# Side-chain swaps in a minibinder against LolA

The target was the outer membrane lipoprotein carrier protein LolA from Ignavibacteriota.

Target sequence: MKKFLLLFFVLCVSTLFAQTKDAEKILDAVKKKFDAVRDYEVDVSIKLDFEFVKMPDTKAKIYFKQPDKVKIDSKGFAMLPKQSLNFSPKQFLNGKYTAIYVKTETVDGSKLDVVKIIPESDSAGIVLSTLWIEQAQSVIRKIETTSKRAGTVKIELSYDNKNLGLPSQLKFTFSAEKSQQQNASPGNKDDQDEHNIRWRDRSELSGSVIVTYSNYKINKGMPDSFFEEKKK

Starting binder sequence: EKSLLEELKELLEELKKHHTDDNTKKLIEFVKQAIRWVEAYEDDDDDDDDDDNSNIFVILLFSAFTILLAYYYKYYIIPPFFQ

A model of the two together, with the target as the first chain:
């Protein structure tokens, strides 16, 4: 009786391990899909969807060449980092990290593999990123990044053509979470006489930015010199 | 040609001059967070940990949209007297 119970327990544990997927293989498939595109140009439209913002959409054109050459053509984007509007799964996944398969879930008829990425360095205060990866096409549908001291960043990706692995839309959702600082406990340097109100429930700034990509022109063979900045 | 950190710090000082309403206070917090992330990234890269990672992507995105939001607020929301 006891020997059969132990054998049954061992078999049950073994089947649990057999259901674990290889997170690294899932991520490698995502990277390989992006690597199949050597270069592209695309029209970009940026919408700031915040309550206190009312401005026209900002437009640009992005040129990309593997592995990391980017050029942005816009009158309104001269102040922005060149890499900031170009989504690259390879750039996102190149660092040193631990990848953990969590589960597969079904969303609107699509199977999404959920993978957590724990960076080896947390000097920027980032604790982990969670990726939802569509199993059938190896495309990232959602990214959530959690930080120790900052708000949550969510990135939702939509695709017109999943065979290319290039998004048609990114929706970034931000919150500027107040530090959970215990304002002024009574023992602290605050001058608030009414006893240093603790601010745990302050409003946060939140909103979204919608980046729309259209009119992709893929693999046209742009020379490296097109991406060089001339000083004269 | 300004670095990203220099640009963010200049925006922070400009926003502090007009620290008069709740939306400006919230935007200041976005800019402060972007500065913290950029500074932490720049301090960490001397280890020759050459591979890019999810931290850079998030930092660049957050910084870029924070800059866009701050410049929109500076030119279109803050009263003309301060422009």
């Amino acid at each position: 009786m006891k020997k059969f119970l132990l054998l049954f327990f061992v078999l049950c544990v073994s089947t649990l391990f057999a259901q674990t997927k290889d997170a690294e293989k899932i991520l490698d498939a995502v990277k390989k899909k992006f690597d199949a595109v050597r270069d592209y140009e695309v029209d970009v439209s940026i919408k700031l969807d915040f309550e206190f913002v009312k401005m026209p959409d900002t437009k640009a054109k992005i040129y990309f060449k593997q592995p990391d050459k980017v050029k942005i053509d816009s009158k309104g984007f001269a102040m922005l980092p060149k890499q900031s509007l170009n989504f690259s799964p390879k750039q996102f996944l190149n660092g040193k990290y631990t990848a953990i398969y969590v589960k597969t879930e079904t969303v609107d008829g699509s199977k999404l593999d959920v993978v957590k990425i724990i960076p080896e360095s947390d000097s920027a205060g980032i604790v982990l990123s969670t990726l939802w990866i569509e199993q059938a096409q190896s495309v990232i549908r959602k990214i959530e990044t959690t930080s120790k001291r900052a708000g949550t960043v969510k990135i939702e990706l939509s695709y017109d053509n999943k065979n290319l692995g290039l998004p048609s839309q990114l929706k970034f959702t931000f919150s500027a979470e107040k530090s959970q600082q215990q304002n002024a406990s009574p023992g602290n340097k605050d001058d608030q006489d009414e006893h240093n109100i603790r601010w745990r429930d302050r409003s946060e700034l939140s909103g979204s930015v919608i980046v729309t990509y259209s009119n992709y022109k893929i693999n046209k063979g742009m020379p490296d010199s097109f991406f060089e900045e001339k000083k004269k | 040609e300004k670095s990203l950190l220099e640009e963010l710090k200049e925006l922070l000082e400009e926003l502090k001059k007009h620290h008069t309403d709740d939306n400006t206070k919230k935007l200041i917090e976005f800019v402060k967070q972007a500065i913290r992330w950029v500074e932490a990234y720049e301090d960490d890269d001397d280890d020759d940990d050459d591979d890019d990672n999810s931290n850079i992507f998030v930092i660049l995105l957050f910084s870029a949209f924070t800059i866009l939001l701050a410049y929109y607020y500076k030119y279109y929301i803050i009263p003309p007297f301060f422009q």

None of these binders was made or tested, and all structures and binding effects are predictions.

## A40D

The first swap replaced A40, in helix 2 of the binder, with aspartate. The starting design, which served as the template, had no reliable placement on the target, so the alanine's contacts were unknown. The predicted outcome for binding was essentially no change, and the template was retained. D40 formed a salt bridge with target R149, which apparently was not enough to anchor the binder.

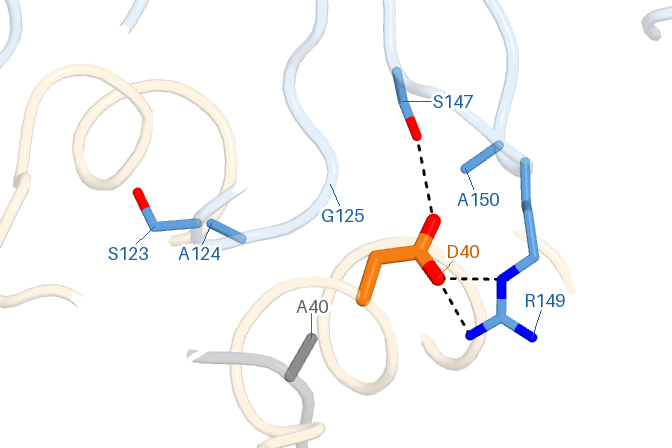
A40D near target S123, S147 and R149, with the old side chain in gray, the new one in orange and target residues in blue. Each close-up shows one of several predicted models, with close polar atoms joined by dashes; the text goes by what most predictions agree on, which may be fewer bonds.

## A40R

The same alanine, its contacts still undefined, became arginine. This variant was predicted to bind about as before and was set aside. R40 hydrogen-bonded to the backbone of target S123 and touched target A124, but repulsion from nearby target R149 may have offset these contacts.

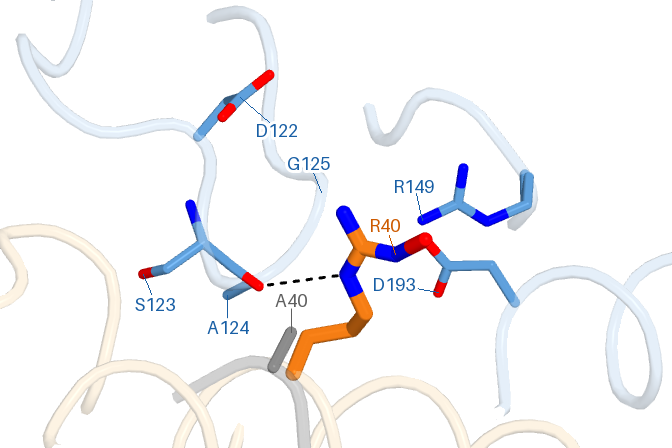
A40R beside target S123, A124 and R149.

## R36K

Binder R36, also in helix 2 and without assignable contacts, was swapped for lysine. The computed verdict was roughly unchanged binding, and the arginine stayed. K36 only grazed target R149 and A150, so exchanging one positive side chain for another probably added little.

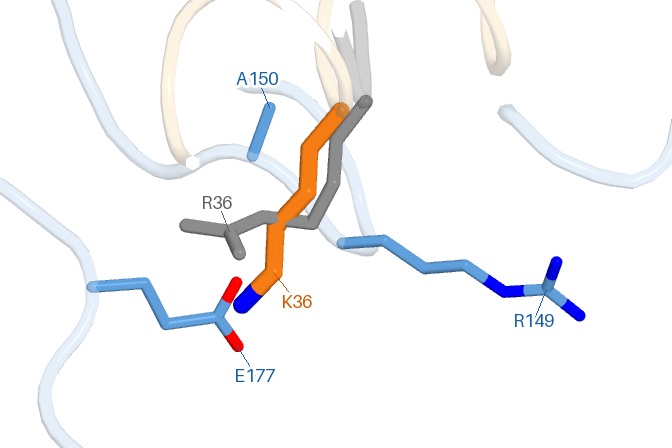
R36K near target R149, A150 and E177, with the old binder overlaid on the new pose.

## Q33S + S54P + Y71N

This variant combined Q33S in helix 2 with S54P and Y71N in helix 3. None of the old residues had dependable contacts. The predicted outcome was an improvement in binding, and the variant became the template.

P54 rested against target I117 and P119, while S33 and N71 had no consistent partner. Proline suits the start of a helix and offers a nonpolar ring, so it may have helped seat helix 3, although the swaps were not separated.

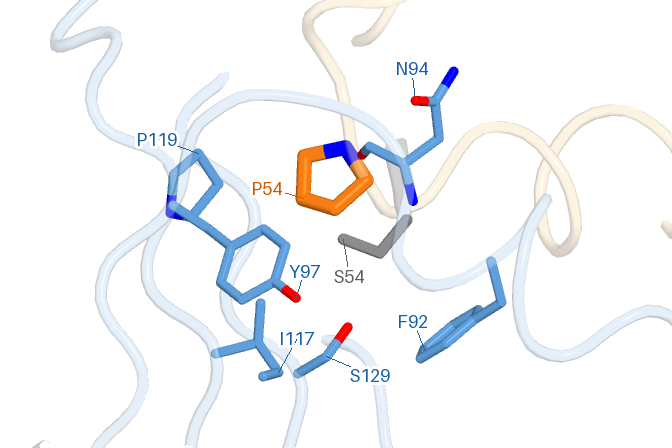
S54P among target F92, Y97, I117 and P119.

## L68Y

Binder L68, in helix 3, lay against target I46, L48 and T58 and was replaced with tyrosine. The binder was now predicted to bind more readily, and the swap was carried forward.

Y68 contacted target L48, M55 and F77 and hydrogen-bonded to target T58. A ring with a polar tip probably suited this largely nonpolar patch. Elsewhere, binder N23 and F30 gained contacts with target F52, while binder L60 left target Q83 and S84, so a wider adjustment may have contributed.

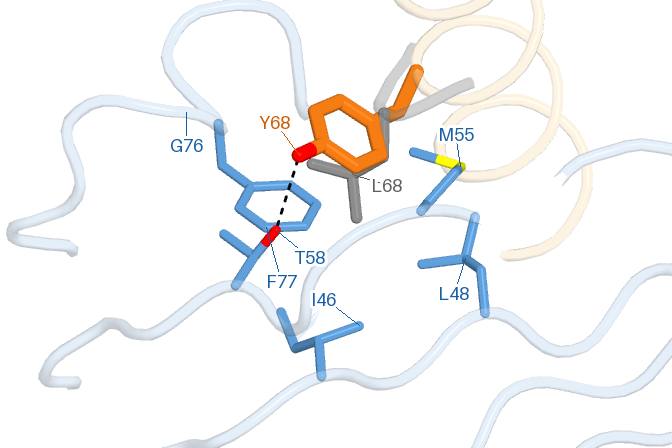
L68Y with target L48, M55, T58 and F77.

## E29V + L69V + Y72F

E29 in helix 2, which touched target L205, became valine. In helix 3, valine replaced L69, which met target L48, F50 and F52, and phenylalanine replaced Y72, which met target M55 and P56. The verdict was reduced predicted binding, and the template stood.

V29 added target K178 and F72 added target F77, but V69 reached only target F50 and M55. The shorter side chain may have left a hydrophobic hollow underfilled, though the other swaps could share responsibility.

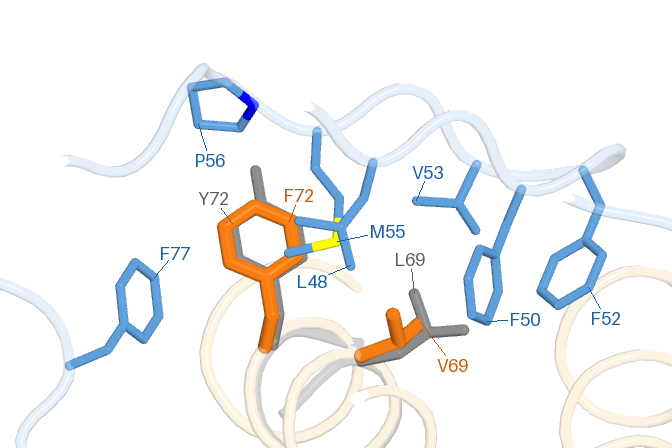
Y72F and L69V near target L48, F50, F52, M55 and F77.

## D43P

Proline replaced D43, a helix 2 residue that formed a salt bridge with target R149. The modelled outcome for binding was little change, and the swap was not kept. P43 made no lasting contact, while binder V58 picked up target F92. The salt bridge from this position therefore seemed dispensable.

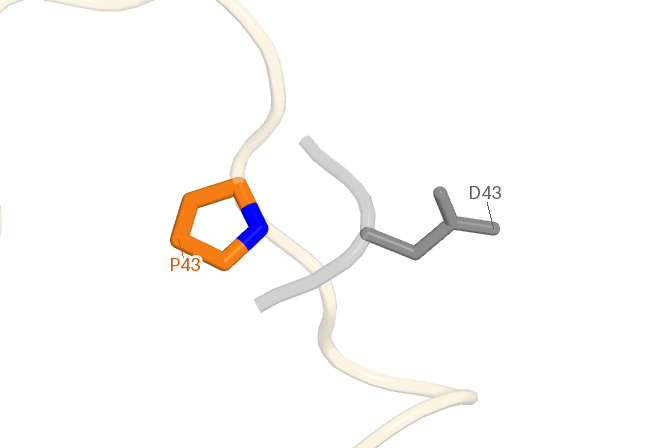
D43P with the old binder overlaid on the new pose and no target residue near enough to draw.

## F65W

F65, in the middle of helix 3, touched target L85, F172 and V209 and was enlarged to tryptophan. The resulting binder was expected to bind more readily and became the template.

W65 nestled among target I46, L48, L80, P81, L85 and V209 and hydrogen-bonded to target S84. The indole probably filled this pocket more completely while supplying a hydrogen-bond donor that phenylalanine lacks. The gain came even though binder Y68 lost its contact with target M55 and its hydrogen bond to target T58.

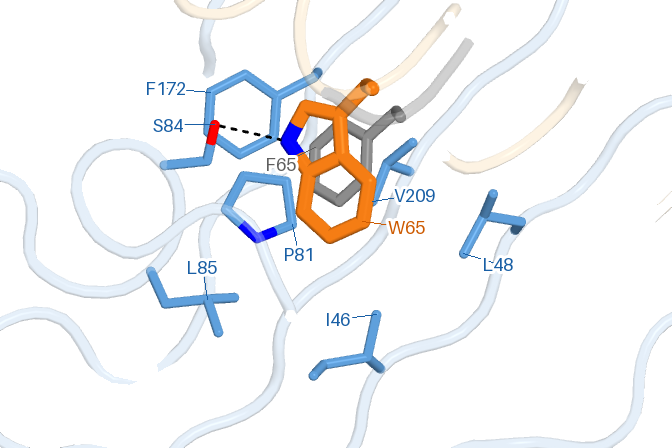
F65W among target I46, L48, P81, S84, L85 and V209.

## A40D + A64G + L69I + Y75A

A40D returned together with A64G, L69I and Y75A in helix 3. A40 had brushed target S123 and I126, A64 had touched target P81, and L69 had met target L48, F50 and F52. Y75 had no regular partner. The predicted outcome was an improvement in binding, and all four swaps entered the template.

D40 formed a salt bridge with target R149, and I69 kept the leucine's partners while adding target M55. G64 only skimmed target P81, and A75 remained unengaged. Binder L61 also gained target I155 and F174, although some hydrogen bonds to the target backbone disappeared. Charge pairing and fuller nonpolar packing were plausible causes, but no swap could be credited alone, and A40D had been neutral in the starting design.

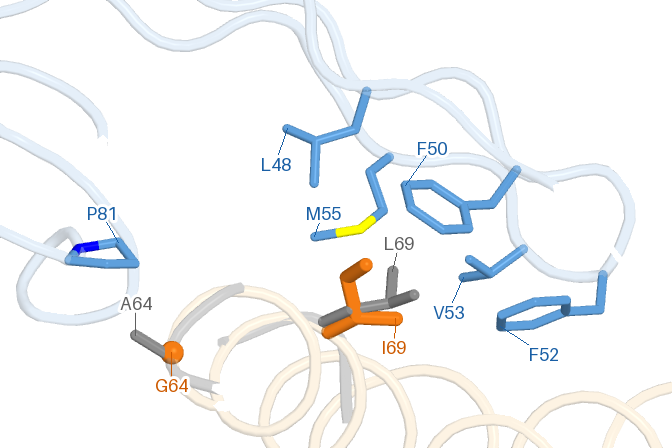
L69I and A64G with target L48, F50, F52, M55 and P81.

## K32Q

K32, in helix 2, made only glancing contact with target S179 and was changed to glutamine. The variant was predicted to bind much as before and was not adopted. Q32 found no stable partner, and binder I77 lost touch with target V53. Position 32 appeared to be peripheral.

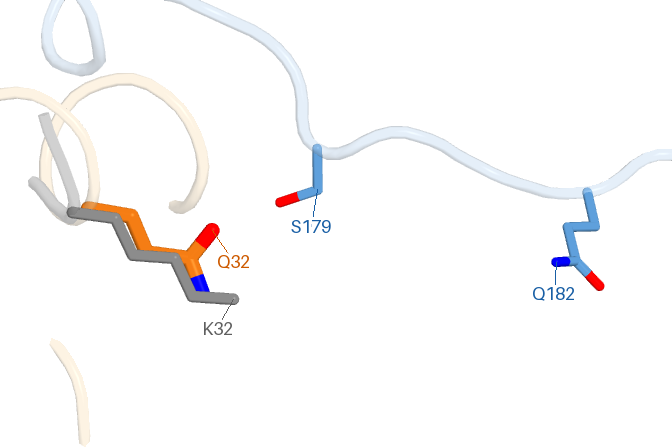
K32Q near target S179 and Q182.

## N53Q + V58A + L60K

Glutamine replaced the binder's loop residue N53, which touched target P119 and hydrogen-bonded to target S121. In helix 3, alanine replaced V58, which met target T145 and V153, and lysine replaced L60, which met target Q83. The computed verdict was sharply reduced binding, and the variant was discarded.

It could no longer be placed reliably, so no new contacts could explain the result. A disturbed hydrogen bond, lost nonpolar bulk and an added charge at the interface were all possible causes.

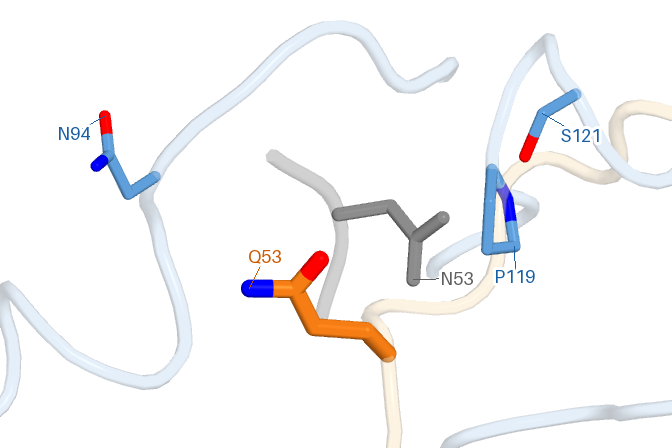
N53Q near target N94, P119 and S121, with the variant overlaid on the earlier design's pose.

## K32Q + R36W + V58Y + G64W

K32Q was next joined by R36W, V58Y and G64W. R36 had hydrogen-bonded to the backbone of target R149 and E177, and V58 had contacted target T145 and V153. K32 and G64 had just reached target S179 and P81, respectively. The predicted outcome was a large decline in binding, and the template was kept.

W36 lay against target R149 and A150 without the hydrogen bonds, and Q32 was unengaged. Y58 added target F92, I143 and I155, and W64 met target P81 and Q83. Meanwhile, binder P54 lost target F92, and binder Y68 lost target M79 and P81. The bulky rings may have displaced neighbors that already fitted, although their separate effects were unresolved.

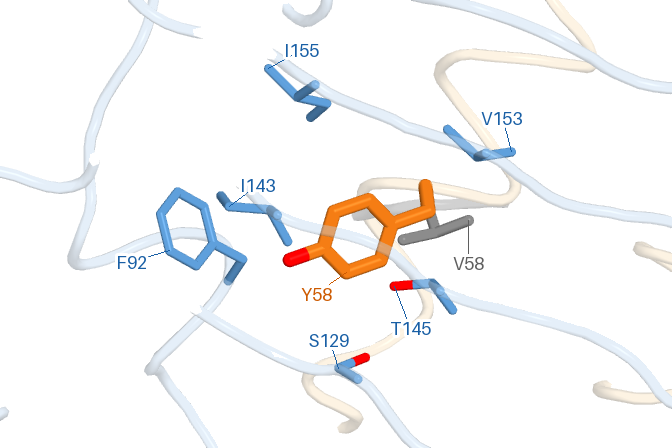
V58Y among target F92, I143, T145, V153 and I155.

## L27A

L27, in helix 2, leaned on target F52 and was trimmed to alanine. The binder was now predicted to bind less readily, so the leucine stayed. A27 still touched target F52, but a methyl group presumably covered less of the ring. Distant contacts also shifted, with some gained and others lost, including that of binder W37 with target V127.

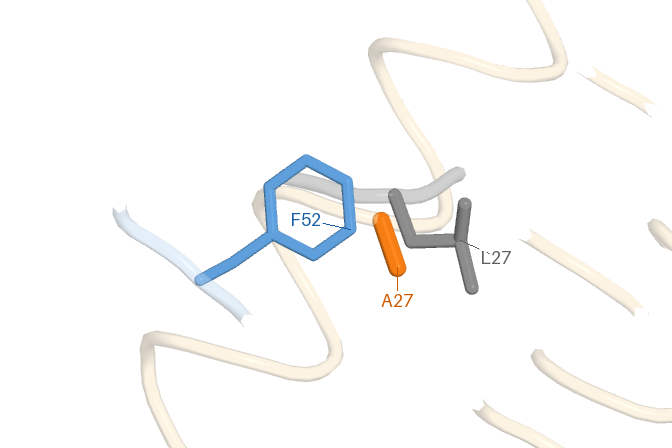
L27A beside target F52.

## D40A + D44A + L61A + Y68R

Alanine replaced D40, which paired with target R149, and D44, which sat near the like-charged target D122. It also replaced L61, which touched target S84, I155, F172 and F174. Arginine replaced Y68, which lay along target M55 and the target stretch from F77 to P81. The verdict was greatly reduced predicted binding, and none of the swaps was kept.

A40 lost the salt bridge, A44 touched target D122, and A61 retained only target S84 and F172. R68 hydrogen-bonded to target T58 but kept only target L80 of the tyrosine's partners. Together, these losses probably outweighed any relief of charge repulsion.

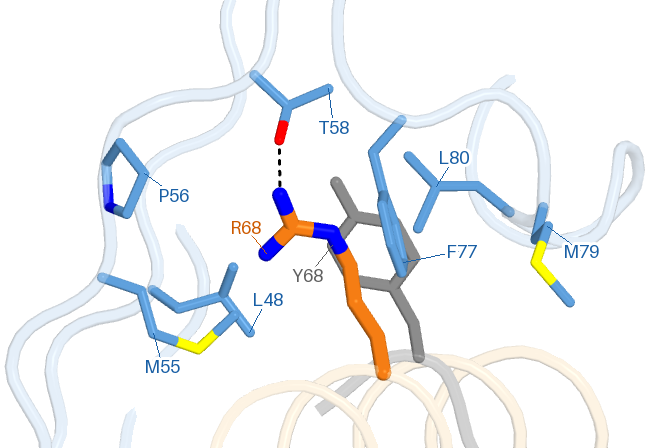
Y68R with target M55, T58, F77, M79 and L80.

## L61Y

Binder L61, seated against target S84, I155, F172 and F174, was next swapped alone for tyrosine. The modelled outcome for binding was a decline, and the template was unchanged. Y61 gained target Q83 and bonded through its backbone to target S84, but lost target F174. Binder W65 also lost its hydrogen bond to that serine, suggesting that the larger, more polar ring disturbed the neighboring fit.

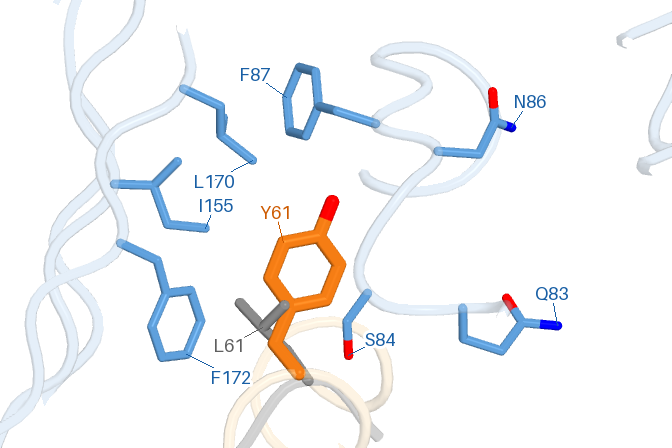
L61Y among target Q83, S84, I155 and F172.

## E29D

E29, in helix 2, was shortened to aspartate. It had touched target K178 and L205 and hydrogen-bonded to the backbone of target S179. The variant was expected to bind about as before, and the glutamate was retained. D29 preserved everything except the contact with target L205, which apparently mattered little.

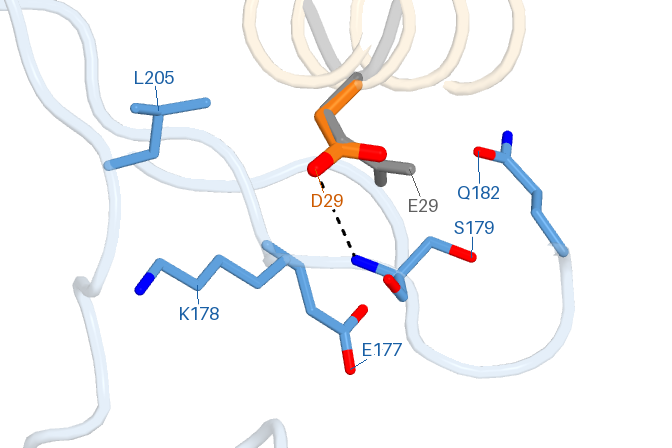
E29D near target K178, S179 and L205.

## K25R + K26E + R36K + I69K

This variant combined K25R, K26E and R36K in helix 2 with I69K in helix 3. K25 had no persistent contact, whereas K26 formed a salt bridge with target E51 and touched target F52 and L205. R36 bonded to the backbone of target R149 and E177, and I69 sat among target L48, F50, F52 and M55. The computed verdict was much weaker binding, and the variant was dropped.

No dependable binding geometry remained. Placing an acid beside target E51 and a charge in a hydrophobic patch were both plausible causes, but neither was tried alone.

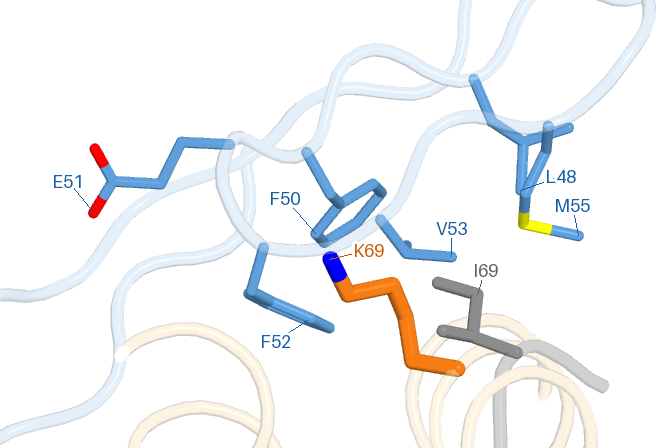
I69K near target L48, F50, F52 and M55, with the variant overlaid on the earlier design's pose.

## The best design and what the predictions favored

The best design carried Q33S + A40D + S54P + A64G + F65W + L68Y + L69I + Y71N + Y75A. It was predicted to bind far better than the starting design, with a confidently modelled interface.

Final sequence: EKSLLEELKELLEELKKHHTDDNTKKLIEFVKSAIRWVEDYEDDDDDDDDDDNPNIFVILLFSGWTIYIANYYKAYIIPPFFQ

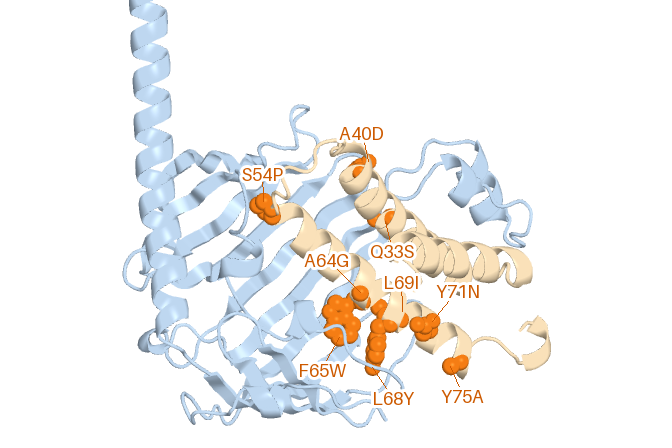
The final complex, with the target in pale blue, the binder in pale orange and side chains that differ from the start as orange spheres.

The predictions favored a closely fitted hydrophobic face on binder helix 3. The clearest gains came from tryptophan at 65, in a nonpolar pocket with a hydrogen bond to target S84, and tyrosine at 68, along the target loop from F77 to P81. Leucine was preferred to tyrosine at 61. Proline at 54, valine at 58, a small residue at 64 and isoleucine at 69 were supported only by combined swaps.

On helix 2, the predictions favored leucine over alanine at 27, against target F52. Binder F30 and W37 made broad contacts but were never varied. Polar contacts completed the interface, with binder K26 paired with target E51, binder D40 paired with target R149, and binder R36 bonded to the target backbone, though none was shown to help alone. Positions 29, 32 and 43 tolerated the single swaps tried.

The predictions disfavored variants that trimmed aliphatic side chains at 27, 58, 61 or 69, introduced positive charge at 60, 68 or 69, or placed large rings at 36, 58, 61 or 64, although much of this evidence came from combined swaps. Added bulk appeared to help only where the target had room for it.